Client: The target is a GIY-YIG nuclease family protein from Bacteroidota.

Target sequence: MESPEYYIYLIESEASGIWYVGLSQNPEERLLQHNKGKSKFTSGHIPWKLLYTEKAGSIGAARKLEKYYKTSSGKRKLKKKLGR

Starting nanobody: EVQLVESGGGVVQPGGSLRLSCAASGFTLKNAILYWYRQAAGIERELIASIALSGITVYVDSVKGRFTISRDNSENTMYLQMNSLRAEDTGLYYCTASRVTGRDDDSIGYKTYWGQGTLVTVSS

Predicted starting complex, target first:
């Protein structure tokens, strides 16, 4: 029996180059939802591409990691990880 | 050198079928998340179908049940089977791969590559 596994994901707009950080049990399905315009924040910047995923574990751990990666320090760490 | 080359586009009547191909070189498709996008004139590109690293497929509602994305690892080629085509399916179709570039126990990085596009025209 398995507990739900949550991931942090990073997507980048092909249209504008901006980044969006989110959490999901299924980042690839969530990406599709963003690209269908199902999220108010991201619908203005479709299409999106997946740059990065990270296993975060529980929902609580995922929320903490998501919050961190949304900060400027977190985004700098992501850029370093991605060679940017 | 990484390349994606689409083929199979053309002119077809409403209700018809086409099969698009996307041949990859410079990397192995099984190690990438694979996508089809389309772009109609005057509209931003839209993601229509994807294959996860696991092989799970996902479709947008407008093509679900009509289009099938698939991968042939022995030919290093991705396909889009398009059935029951409609005028609104007209557009330039791109294949895209998000290639795994780095991996550790808890994280995966990706780099995305695009093909040049293949034109599909649905008209009577």
């Amino acid at each position: 029996m398995e507990s739900p596994e949550y991931y942090i994901y990073l997507i980048e707009s092909e249209a504008s180059g901006i980044w969006y950080v989110g959490l999901s049990q299924n980042p690839e399905e969530r990406l599709l939802q963003h690209n269908k315009g199902k999220s108010k924040f991201t619908s203005g910047h479709i299409p999106w591409k997946l740059l990065y995923t990270e296993k975060a574990g529980s929902i609580g751990a995922a929320r903490k990691l998501e919050k961190y990666y949304k900060t400027s320090s977190g985004k700098r760490k992501l850029k370093k990880k991605l060679g940017r | 050198e990484v390349q994606l080359v689409e083929s199979g586009g053309g002119v077809v009547q409403p209700g018809g079928s086409l099969r698009l191909s996307c041949a990859a070189s410079g990397f192995t498709l099984k190690n990438a998340i694979l996508y089809w996008y389309r772009q109609a004139a005057g509209i931003e590109r839209e993601l229509i179908a994807s294959i996860a690293l696991s092989g799970i497929t996902v479709y947008v509602d407008s093509v679900k049940g009509r289009f099938t994305i698939s991968r042939d690892n022995s030919e290093n080629t991705m396909y889009l089977q398009m059935n029951s085509l409609r005028a609104e399916d007209t557009g330039l179709y791109y294949c895209t791969a998000s290639r795994v570039t780095g991996r550790d126990d808890d994280s995966i990085g990706y780099k995305t590559y695009w093909g040049q596009g293949t034109l599909v025209t649905v008209s009577s």

Consultant: All structures and binding outcomes here are computed predictions, not measurements.

Client: Which way does V58S+I108P+Y110T in the binder shift affinity?

Consultant: Downward; predicted affinity drops, so the starting design remains the current lead. Neither version settles reliably on the target, which leaves the comparison uncertain and without contacts to explain it.

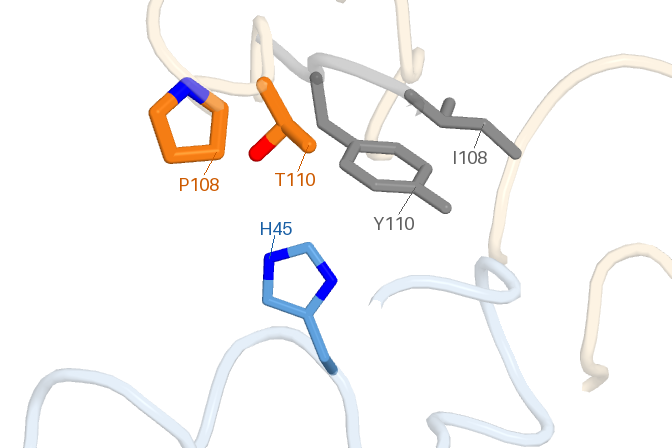
Y110T and I108P near target H45, with the old binder laid onto the new pose, old side chains gray, new ones orange and target residues blue. Here and below, any dashes link polar atoms that lie close in one sampled model; the description keeps to bonds found in a majority of the models.

Client: What is the verdict on D106E+T112H?

Consultant: Highly beneficial in the prediction, and it becomes the current lead. The binder now has a well-defined placement. In its CDR3 loop, E106 forms a backbone-to-backbone hydrogen bond with target K55, and H112 rests against target K49, both strand residues. The substitutions arrive together, so neither gets sole credit.

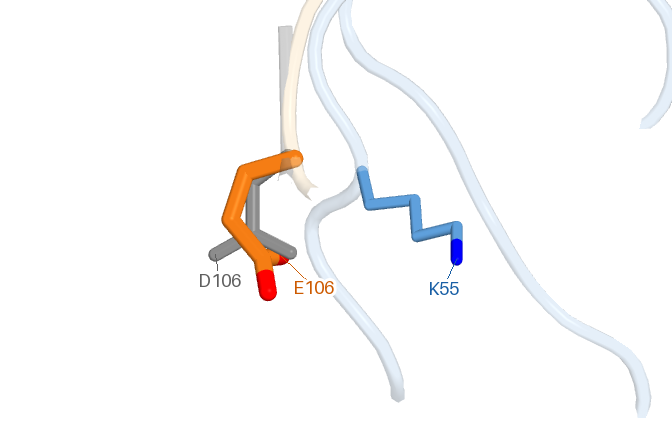
D106E beside target K55.

Client: Judge the I108L mutant: does binding drop?

Consultant: Yes, predicted binding drops, and I108 stays. Either residue pairs its backbone with target T53. Elsewhere the binder gains some contacts, but its Y37, L47 and V60 lose theirs with target W48, L32 and K36, respectively. The cost may come from that wider adjustment.

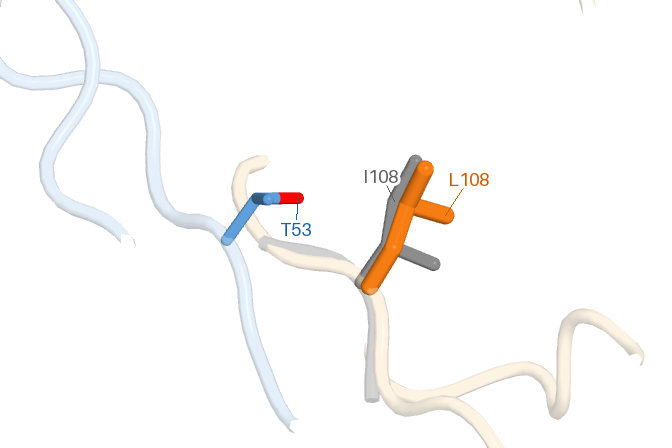
I108L beside target T53.

Client: Where does I33M+Y110S+H112Y take affinity?

Consultant: Sharply downward in the prediction, with no dependable binding position. In the current lead, I33 touches target E28, H112 touches target K49, and Y110 lies across target L50, L51 and Y52. Serine probably cannot replace that broad aromatic surface, though any of the substitutions could contribute.

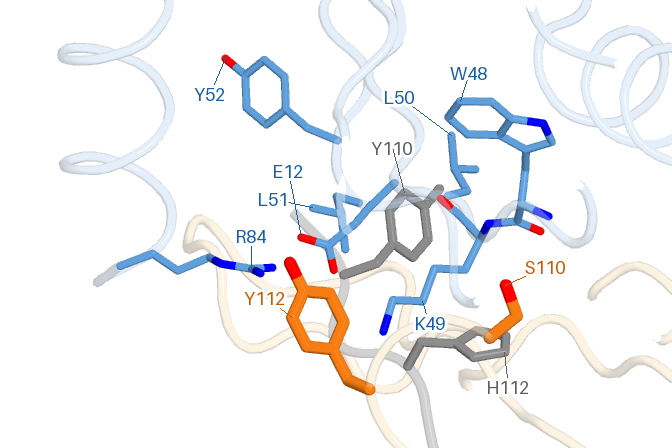
Y110S and H112Y laid onto the earlier design's pose, near target W48, K49, L50, L51 and Y52.

Client: Your verdict on I108L+Y110F?

Consultant: Strongly detrimental, as modelled. The current lead bonds through its backbone at these positions to target T53 and L51, whereas the mutant cannot be placed with confidence. Even chemically conservative substitutions can apparently unsettle this pairing.

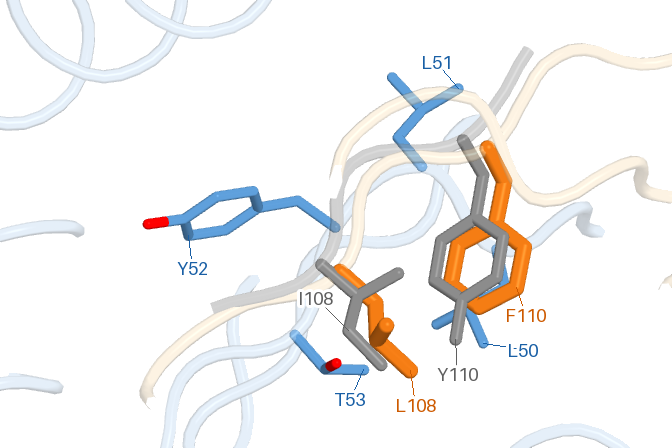
Y110F and I108L with target L50, L51, Y52 and T53.

Client: Does binding fall with A52I+I108V?

Consultant: No, it is predicted to climb, and both carry forward. In CDR2, A52 only grazes target E28, while I52 reaches E28, E29 and L32 on the target helix. Binder V108 keeps the backbone bond to target T53. A larger hydrophobic side chain plausibly fills space against the helix, although its effect is not isolated.

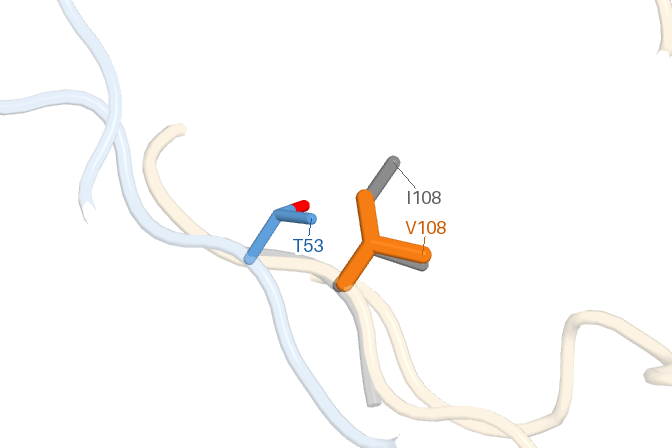
I108V beside target T53.

Client: Predict the direction for L53Y+H112N.

Consultant: Downward; affinity likely drops. Binder Y53 keeps the backbone hydrogen bond to target E28 but loses leucine's packing there. N112 still touches target K49, yet gives up histidine's contact with target L51 and its bond to the L50 backbone. New contacts with K49 from elsewhere in the binder apparently do not compensate.

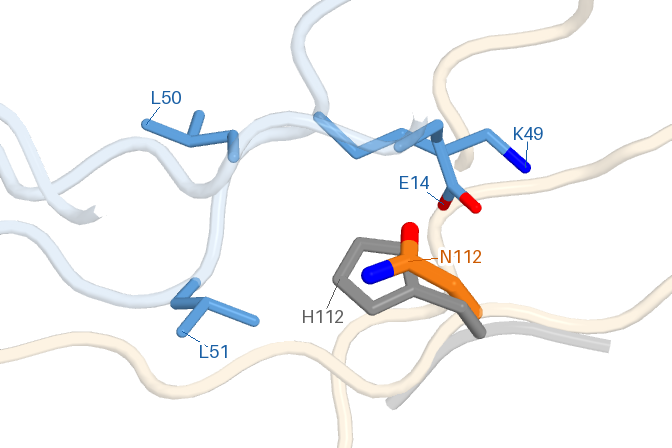
H112N with target E14, K49, L50 and L51.

Client: How do you rate V108L?

Consultant: Beneficial by prediction, making this the current lead. The backbone bond to target T53 persists, while binder R103 gains contacts with target Y52 and K81, including a hydrogen bond to the K81 backbone. Leucine loses to isoleucine in the earlier background with A52, so its advantage over valine here may be indirect and depend on context.

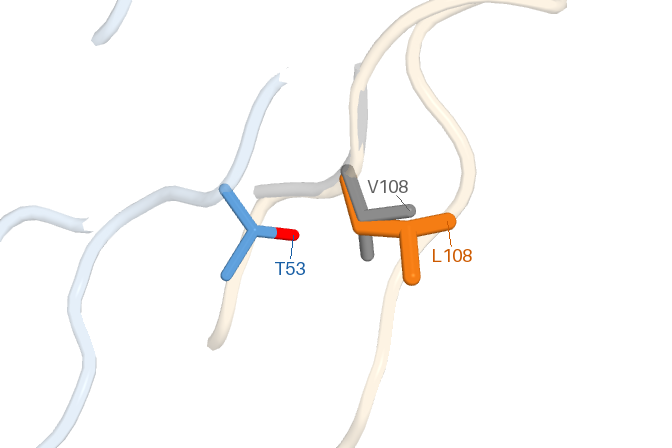
V108L beside target T53.

Client: Judge Y110F alone: does binding drop?

Consultant: Yes, steeply in the prediction, so Y110 stays. Phenylalanine retains packing with target L50 and L51 and the backbone bond to L51, but loses target Y52 and T53. The binder also shifts, and its I52 parts from target E29 and L32. In this background, the tyrosine hydroxyl seems to help maintain the overall fit.

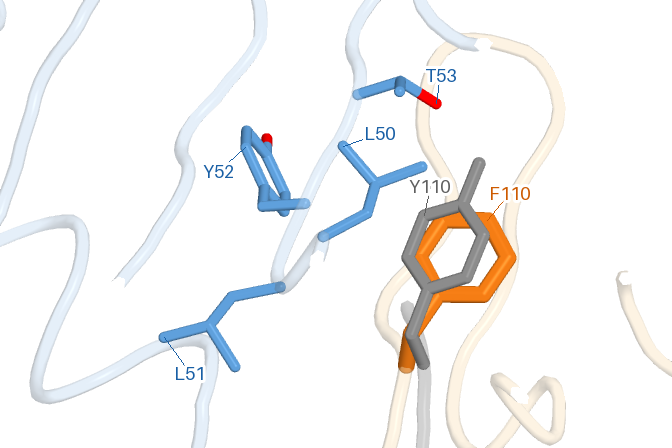
Y110F with target L50, L51, Y52 and T53.

Client: In which direction does H112D move affinity?

Consultant: Downward; it likely falls a long way. Aspartate makes a salt bridge with target K49, but loses histidine's hydrogen bond to the target L50 backbone and puts negative charge near target E14. The repulsion and the lost bond probably outweigh the new attraction.

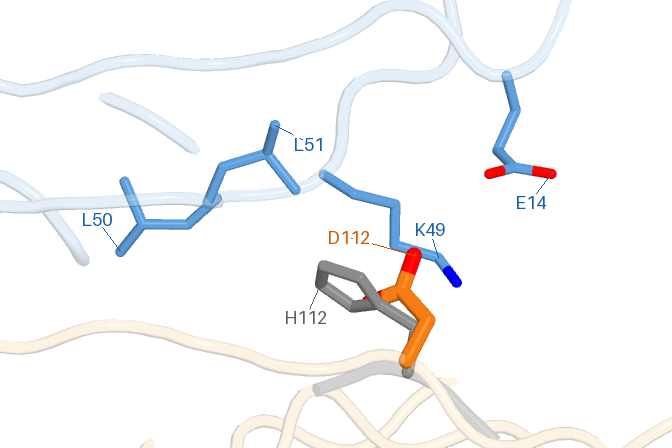
H112D with target E14, K49, L50 and L51.

Client: And the verdict on Y35W+L108R?

Consultant: Detrimental to predicted binding. Binder W35 packs against target L31, which tyrosine only brushes, and R108 preserves the backbone bond to target T53. However, binder Y37 loses target P47, and binder R103 loses its packing with target Y52 and its bond to K81. Those losses may explain the decline.

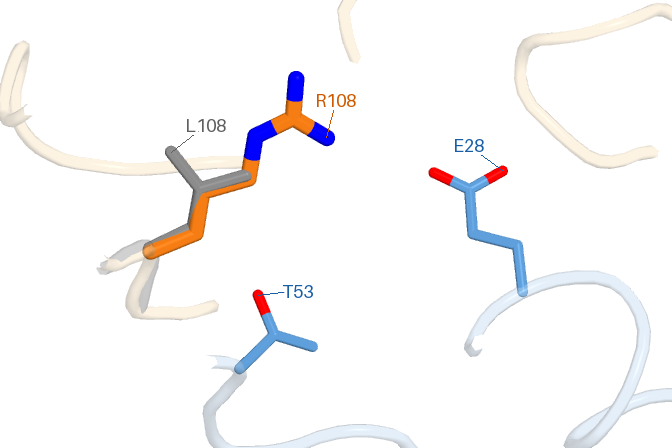
L108R with target E28 and T53.

Client: Does V58Y+L108D weaken binding?

Consultant: Yes, modelled binding drops heavily, and no reliable placement remains. Binder V58 normally nestles against target L32 and K36, where tyrosine may be too bulky. Aspartate, a poor strand former, may also disturb the backbone pairing of position 108 with target T53. The two effects cannot be separated.

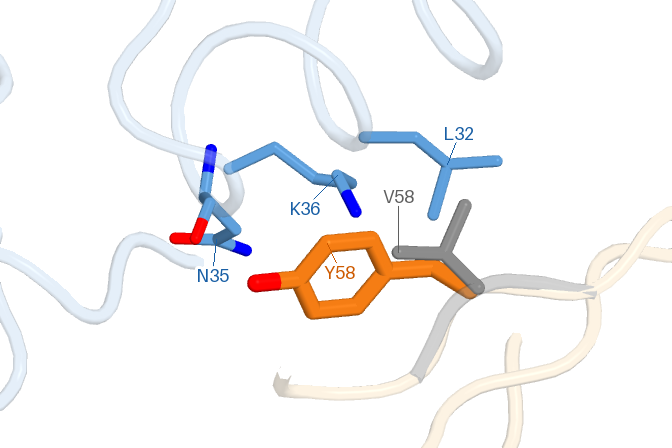
V58Y laid onto the earlier design's pose, with target L32, N35 and K36.

Client: Which way does affinity go with Y35P+R103F+Y110G?

Consultant: Far downward, by prediction, leaving the binding position unresolved. In the current lead, Y35 makes little contact, R103 meets target Y52 and K81, and Y110 spans target L50 through T53. Glycine removes that last side chain, and proline could distort the nanobody's own fold, but the cause is uncertain.

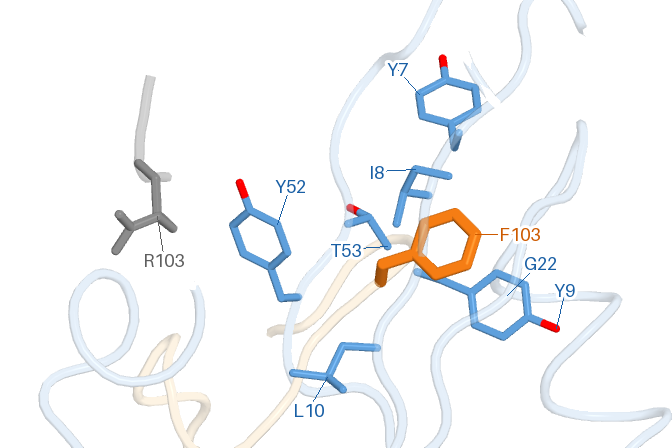
R103F laid onto the earlier design's pose, with target residues including Y7, Y9, Y52 and T53.

Client: What is your call on L53F?

Consultant: Detrimental, as computed. Phenylalanine still lies against target E28, but the binder's backbone hydrogen bond to that residue disappears, as does packing between binder R103 and target K81. Together with the mutant carrying L53Y, this suggests that an aromatic ring fits awkwardly here.

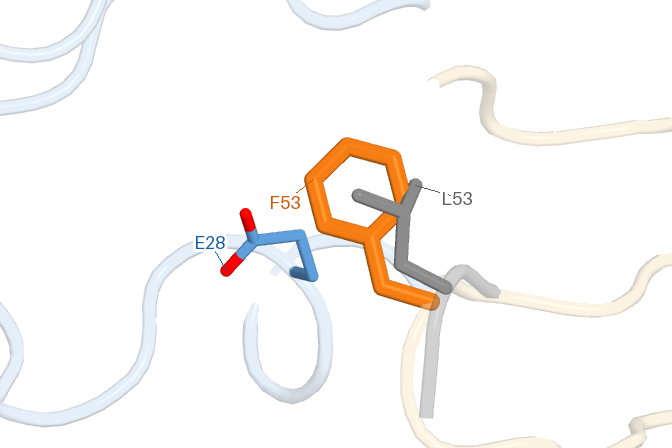
L53F beside target E28.

Client: Judge L53R: does binding drop?

Consultant: No, it is expected to climb, and R53 joins the current lead. Arginine keeps both the packing and the backbone hydrogen bond with target E28, and adds a salt bridge to it. Its long stem probably does leucine's job while its positive tip complements the glutamate.

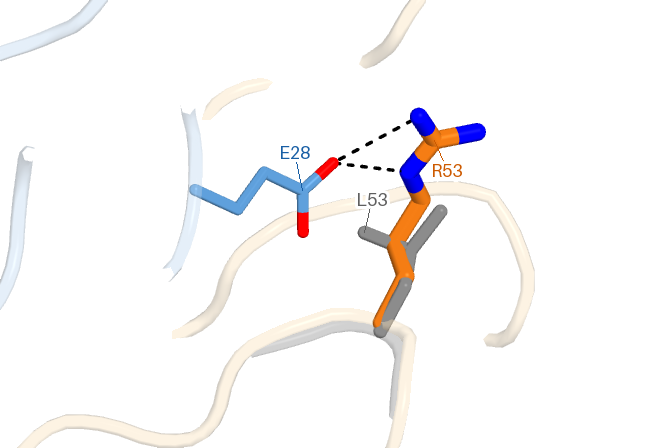
L53R beside target E28.

Client: How does S107T shift affinity?

Consultant: In neither direction; affinity is likely about the same, and S107 stays. Both residues sit against target Y52 and E54, so the extra methyl group seems tolerated without adding anything useful.

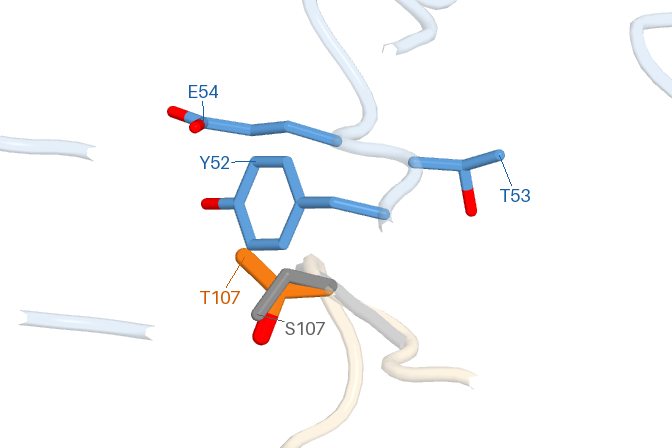
S107T with target Y52, T53 and E54.

Client: Your verdict on D105P+G109I+Y110F?

Consultant: Beneficial in the prediction, and all three carry forward. Binder G109 scarcely reaches target L51, whereas I109 packs against target Y52 and L82. P105 has no steady contact, giving up only aspartate's faint touch on target K55. F110 again keeps target L50 and L51 while losing Y52 and T53. Since Y110F alone is strongly unfavorable, I109 may compensate by covering Y52, though proline may also shape the loop.

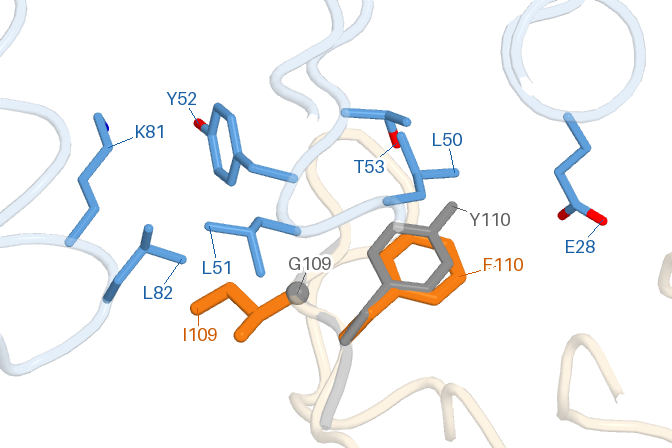
Y110F and G109I with target residues including L50, L51, Y52, T53 and L82.

Client: Is binding reduced by I52Q?

Consultant: Yes, predicted binding drops greatly, so I52 stays. Glutamine keeps contact with target L32 but loses E28 and E29, and binder I33 comes away from target L31 and L50. This supports the idea that the helix suits a branched hydrophobic residue here better than a flexible polar one.

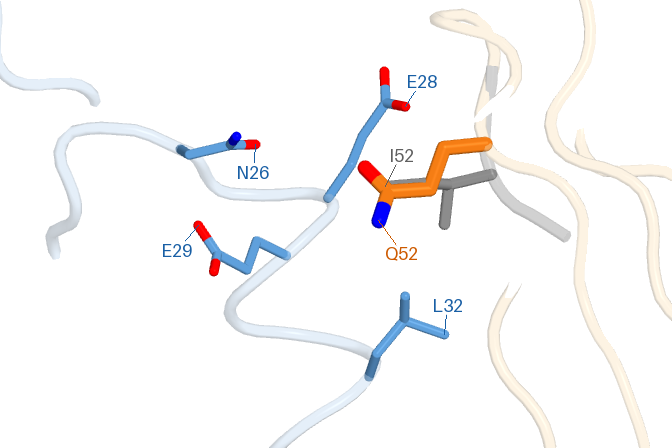
I52Q with target N26, E28, E29 and L32.

Client: Which design comes out best overall?

Consultant: The one carrying A52I+L53R+D105P+D106E+I108L+G109I+Y110F+T112H. It is predicted to bind far better than the start, with a confidently modelled interface.

Its sequence: EVQLVESGGGVVQPGGSLRLSCAASGFTLKNAILYWYRQAAGIERELIASIIRSGITVYVDSVKGRFTISRDNSENTMYLQMNSLRAEDTGLYYCTASRVTGRDPESLIFKHYWGQGTLVTVSS

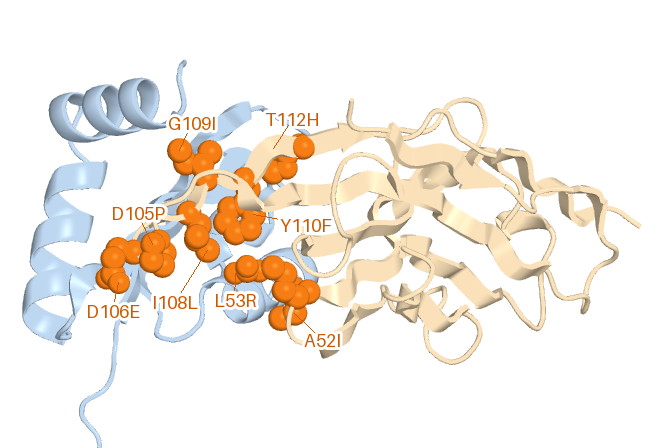
The whole final complex, with the target pale blue, the binder pale orange and side chains that differ from the start as orange spheres.

Client: What does this target want from a binder?

Consultant: The predictions favor a binder that engages both a helix and a strand. Against the target helix running from E28 to K36, they favor branched hydrophobic residues at binder I33, I52, I56 and V58, with arginine at 53 to pair with target E28.

Along the target strand from K49 to K55, they favor CDR3 backbone pairing through binder positions 106, 108 and 110. Leucine suits 108 in the final context, serine or threonine serves at 107, and histidine at 112 both packs and bonds to the target backbone. Position 110 is best kept aromatic: tyrosine when 109 is glycine, with phenylalanine favored only alongside P105 and the hydrophobic I109. Binder framework residues add support, with Y37 and L47 against target P47 and W114 against target E14.

The predictions argue against glutamine at binder position 52, aromatic rings at 53 and aspartate at 112, near target E14. Small residues at 110, tyrosine at 58, and proline or charged residues at 108 also look unfavorable, though that evidence comes only from combined substitutions.